# Substitutions in a minibinder against a Nudix hydrolase domain-containing protein

The target is a Nudix hydrolase domain-containing protein from Actinomycetota.

Target sequence: MNEHGRAAALRQGALRSFGRLPKPLSRLVTRVVSPSWMAGAVALIEWDGRWLMVDPVYREGWTLPGGLLDRGETPAEAIKREFVEELGIDLDVHGVQPWVLMDSAMRRIDVVFHATIAEDVDPSSITIRTPELVAVGWFSPDDLPQTDQEAGDVISLIKQVRAGGSGLLVR

Starting binder: MSAVEEALAYARAGYRAALEFYDDDGRPVMRVDFSPAASDGSSDVSAKLTVHRSDSPSPYRVYAVFDDEARR

All structures and effects on binding reported here come from computation rather than experiment.

## Strand 3, the C-terminal loop and helix 1

Carrying L49A/D68S, the binder is predicted to bind far less readily than the starting design. Originally, binder L49 in strand 3 rests against target P98 and V111, and loop residue D68 against target R27. The variant cannot be placed reliably on the target. Lost hydrophobic bulk or lost charge beside an arginine could be responsible, and neither substitution is kept.

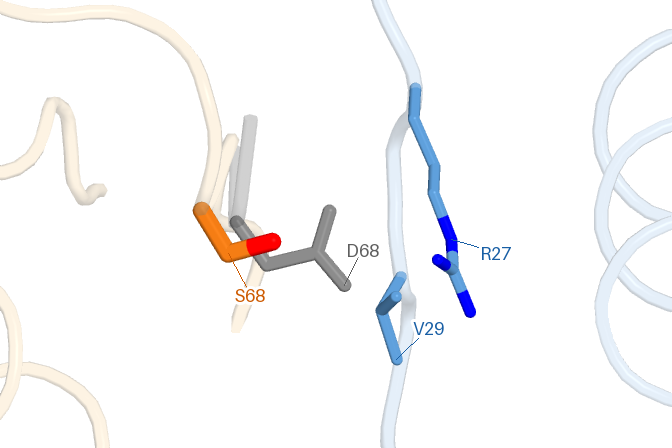
D68S overlaid on the earlier pose near target R27 and V29, with the old side chain gray, the new one orange and target residues blue. The close-ups each come from a single predicted structure, whose polar contacts are dashed; the discussion ignores those that don't recur across predictions.

The predicted consequence of A3M is strengthened binding. In helix 1, binder A3 lies against target V33, whereas M3 only grazes target V32. Methionine is chemically suited to these valines, but so light a contact does not explain the gain. This variant becomes the working design.

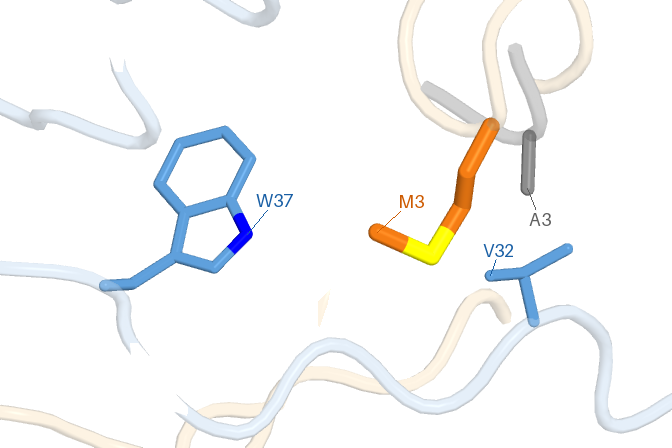
A3M near target V32 and W37, with the old binder overlaid on the new pose.

## Strands 3 and 4

With S46H/D55Q/A64D, the binder likely ranks far below the working design. Binder position 46 loses a light contact with target S166, and position 55 its backbone hydrogen bond to target R71. In a different pose, binder residue 64 leaves target V29, T30 and R31 and forms a backbone hydrogen bond to target Q97. The three effects cannot be separated, and the variant is dropped.

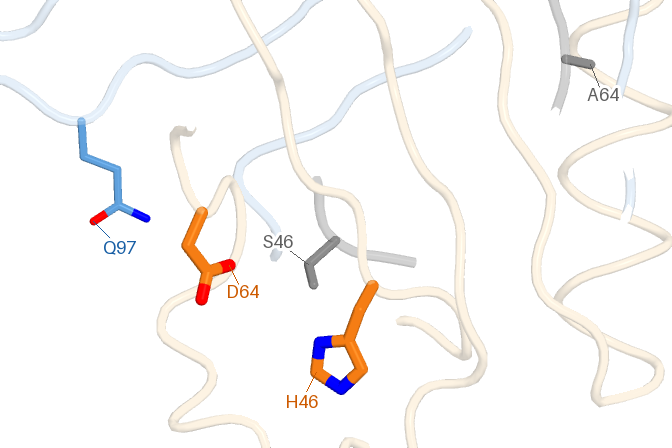
A64D and S46H with target Q97, the old binder overlaid on the new pose.

Overall, L49E/V51F pushes predicted binding downward. Both strand 3 positions stay engaged as the pose shifts: E49 still meets target V111, and F51 adds target E73 to its neighbours T74 and P75. A carboxylate against valine is plausibly costly, although the larger ring may also contribute. The working design is unchanged.

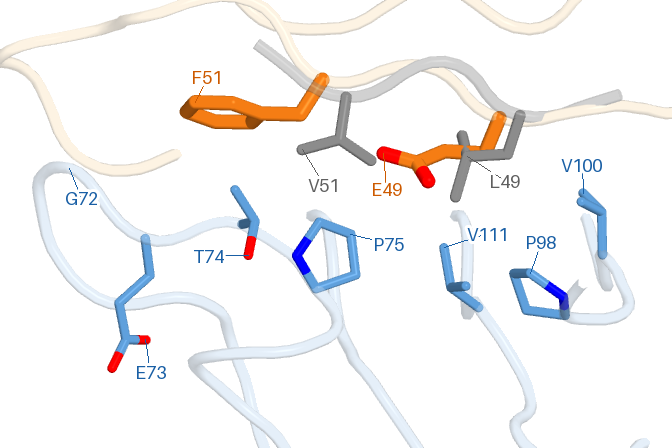
L49E/V51F among target E73, T74, P75, P98 and V111.

With A64N, modelled binding comes out far weaker than for the working design. Binder A64 in strand 4 lightly contacts target V29 to R31, while the variant has no dependable pose and is discarded. Together with the variant containing A64D, this suggests that short polar side chains suit the site poorly, perhaps because they compete with backbone pairing between strands.

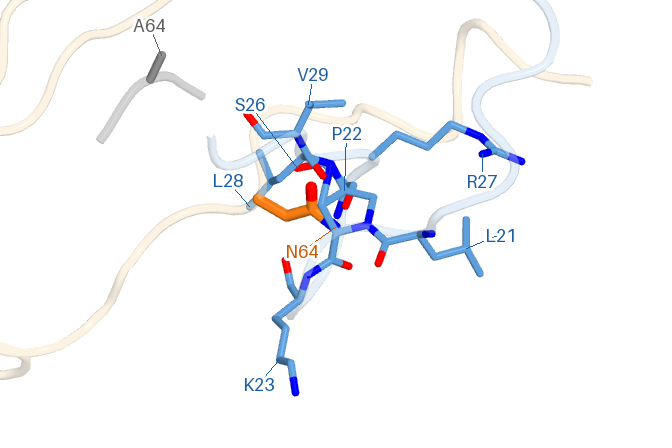
A64N overlaid on the earlier pose, with target residues including S26, R27, L28 and V29.

## Helix 1 and strand 1

Bearing E6R, the binder is expected to engage the target less readily. Binder E6, salt-bridged to target R31 in the starting design, only brushes it in the working design. Arginine finds no lasting partner, and the pose shifts. Repulsion between like charges is a reasonable inference, and glutamate stays.

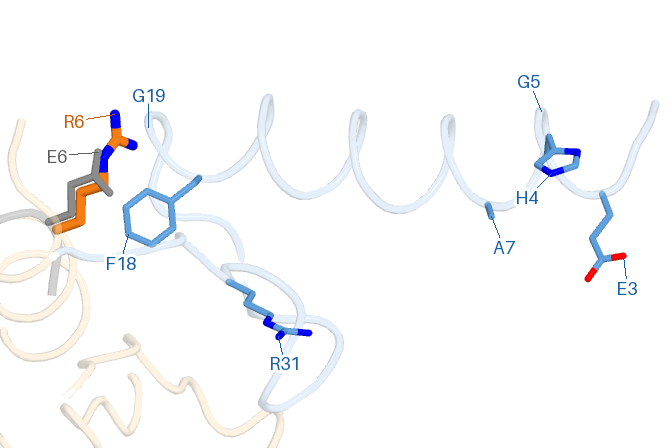
E6R with target residues including E3, H4, F18 and R31.

The computed consequence of F21D is weakened binding. Binder F21 in strand 1 sits against target W37 and I109, and aspartate holds neither contact. New contacts elsewhere in the shifted pose apparently fail to make up for leaving this hydrophobic patch without its ring. Phenylalanine is retained.

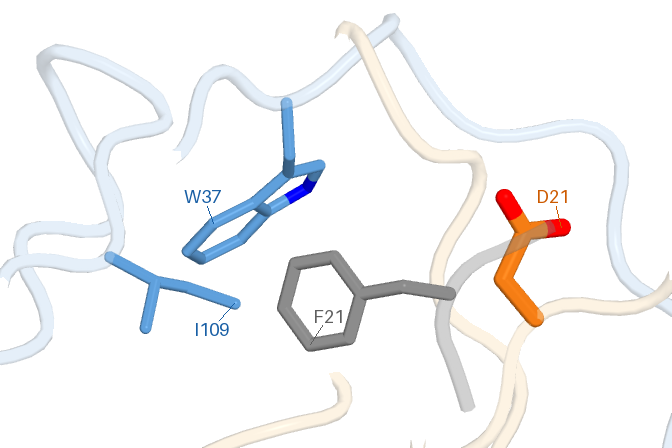
F21D beside target W37 and I109.

## The loop between strands 3 and 4 and its flanks

With D55S, the binder likely ranks above the working design. Binder D55 makes a backbone hydrogen bond to target R71, whereas S55 only skims target R71 and G72. The contacts offer no clear explanation, though a small neutral residue may let the loop settle more easily. D55S joins A3M in the working design.

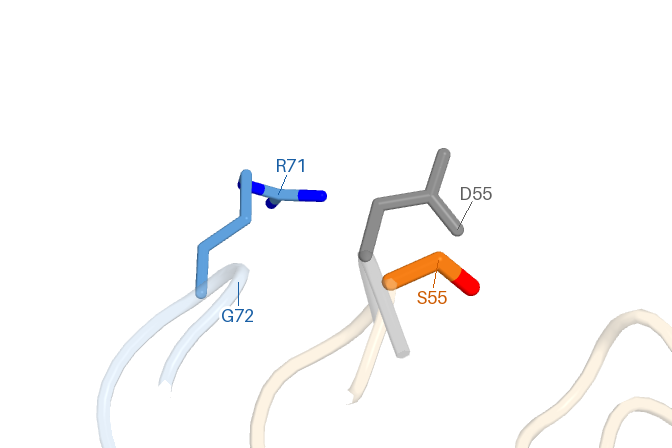
D55S beside target R71 and G72.

On balance, K48I/P57G/F66Y leaves predicted binding about where it was. Binder position 48 stays marginally in contact with target Q97. G57 keeps only a glancing contact with target R71, where proline lay against both D70 and R71, and the binder's ring at 66 moves from target T30 to P24. The shifted pose adds a hydrogen bond from binder S2 to target S104, so gains and losses may cancel. The variant is not adopted.

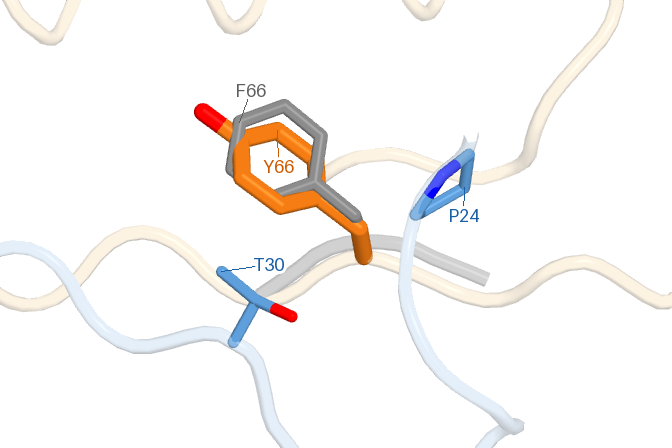
F66Y with target P24 and T30, the old binder overlaid on the new pose.

With P59R/F66Y/D67S, computed binding comes out far weaker than for the working design. Binder R59 keeps proline's contacts with target S36 and M38, Y66 pairs its backbone with target V29, and S67 retains only a faint contact with target L28. As the pose shifts, binder S58 loses target M38 and binder Y63 loses target R31. This variant alone cannot assign the cost, and it is set aside.

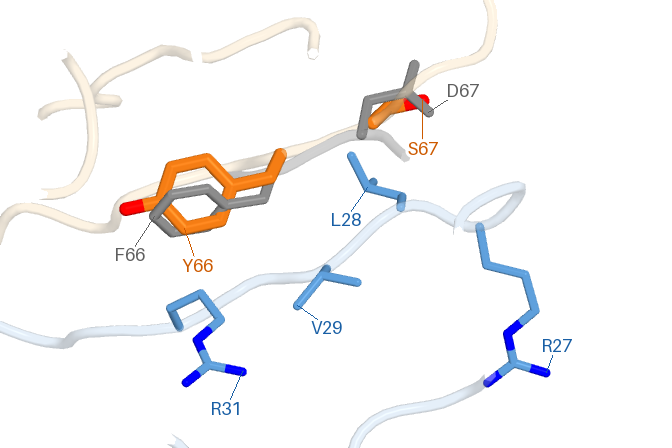
F66Y and D67S near target R27, L28, V29 and R31, with the old binder overlaid on the new pose.

Carrying P59R/F66Y, the binder is predicted to bind far less readily, so D67S is not needed for a large loss. Binder R59 merely grazes target S36 and W37, and Y66 moves to target P24. Binder S58 again loses target M38, and binder V62 loses its backbone pairing with target S34, suggesting a loosened strand edge. Neither substitution is kept.

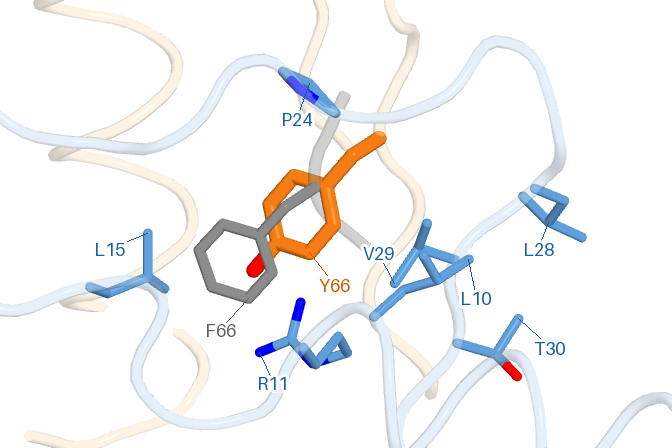
F66Y with target residues including P24, L28, V29 and T30.

The predicted consequence of P59R alone is greatly weakened binding, and the working design stands. Arginine still meets target S36, but binder positions 58 and 59 both lose target M38. In this loop sequence, the rigid proline may hold the shape that fits against that methionine.

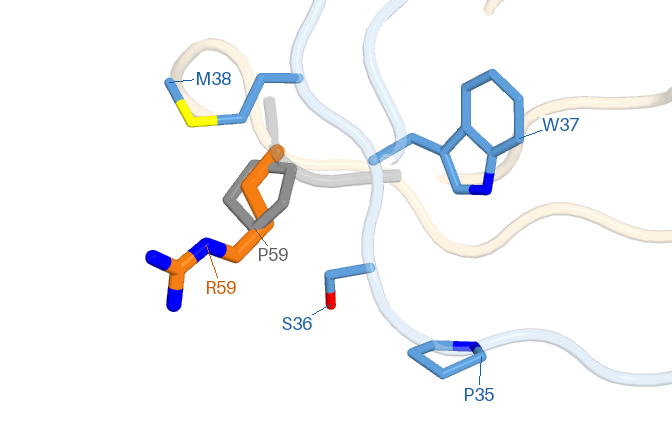
P59R beside target P35, S36, W37 and M38.

With P57G/P59R, the binder likely ranks above the working design. Binder G57 only brushes target R71, and positions 58 and 59 again lose target M38. However, the shifted pose gains hydrogen bonds from binder S54 to the backbone of target G72 and from binder S2 to target S104. Only P57G separates this variant from the previous one, so glycine's flexibility may let the loop accommodate arginine. Both substitutions are carried forward.

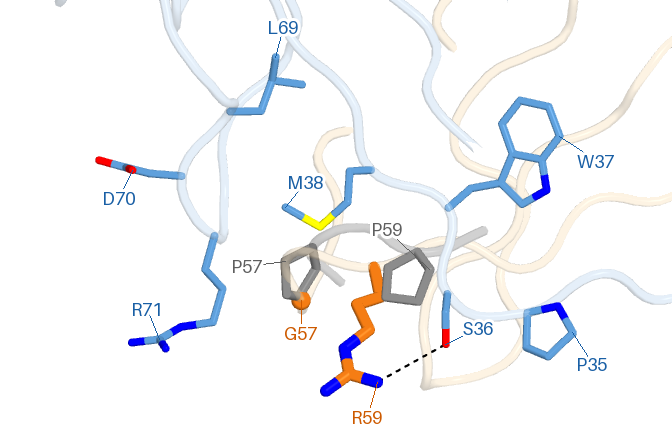
P57G/P59R with target residues including S36, M38, D70 and R71.

## Strands 1 and 4 and their adjoining loops

Taken together, L19Y/A64M/D68E pushes predicted binding upward. Binder Y19 keeps leucine's contact with target M102 and extends across hydrophobic target V33 and W37. Binder M64 lies against target R31 and pairs backbones with it, where alanine made only light contact. Binder E68 pairs backbones with target R27 and exchanges target S26 for V29. Broader nonpolar coverage and firmer strand pairing plausibly help, though no single substitution can be credited. All three enter the working design.

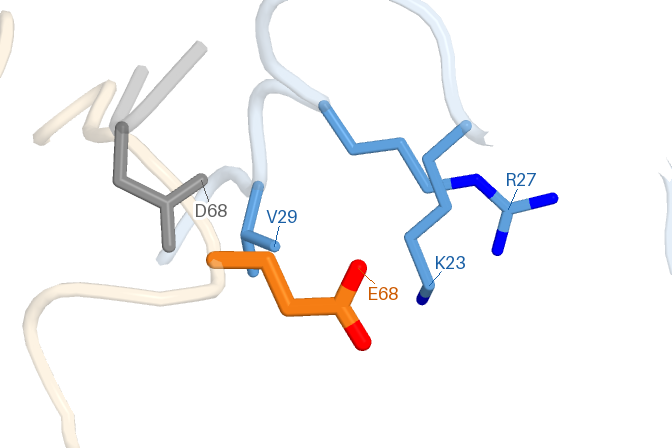
D68E near target K23, R27 and V29, with the old binder overlaid on the new pose.

With G14I, modelled binding comes out far weaker than for the working design. Neither residue at this binder loop position steadily contacts the target, yet binder M3 loses target R31 and V33, and binder V4 loses target V170. The effect appears indirect: a branched residue may distort a turn that positions helix 1. Glycine is retained.

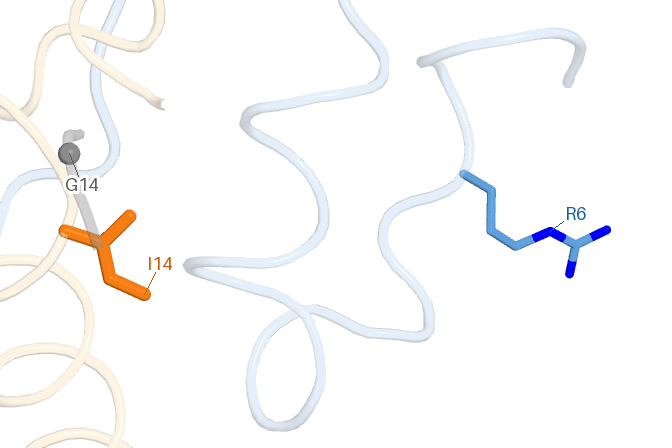
G14I with target R6.

## The whole interface

The best design carries A3M/L19Y/D55S/P57G/P59R/A64M/D68E and is predicted to bind far better than the starting design, with a confidently modelled interface.

Final binder: MSMVEEALAYARAGYRAAYEFYDDDGRPVMRVDFSPAASDGSSDVSAKLTVHRSSSGSRYRVYMVFDEEARR

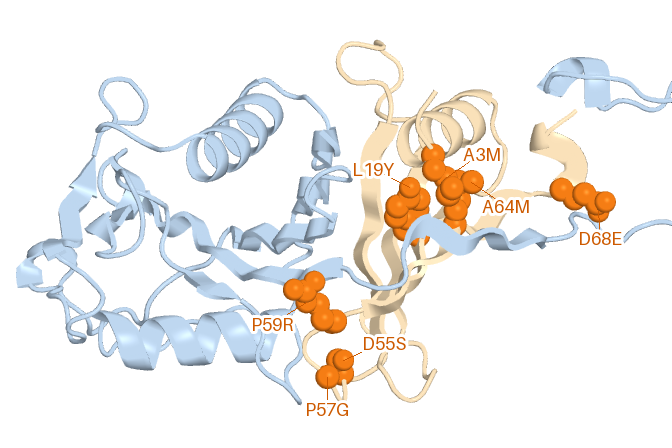
The final complex, with the target pale blue, the binder pale orange and side chains that differ from the start as orange spheres.

The predictions favor a binder whose strand 4 and following loop pair backbones with the target between R27 and W37, through binder Y60, V62, M64, F66 and E68. Aromatic residues at binder 19 and 21 cover target W37, M102 and I109. Nonpolar binder F34, V45, A47 and L49 meet the surface formed by target V100, V111 and L168. Near target R31, the models prefer methionine at binder 3 and glutamate over arginine at 6. In the binder loop, they favor serine at 55, and arginine at 59 only alongside glycine at 57.

They disfavor aspartate at binder 21, short polar residues at 64 and isoleucine in place of G14. Shrinking or charging binder L49 also looks unfavorable, although that evidence comes only from combined substitutions.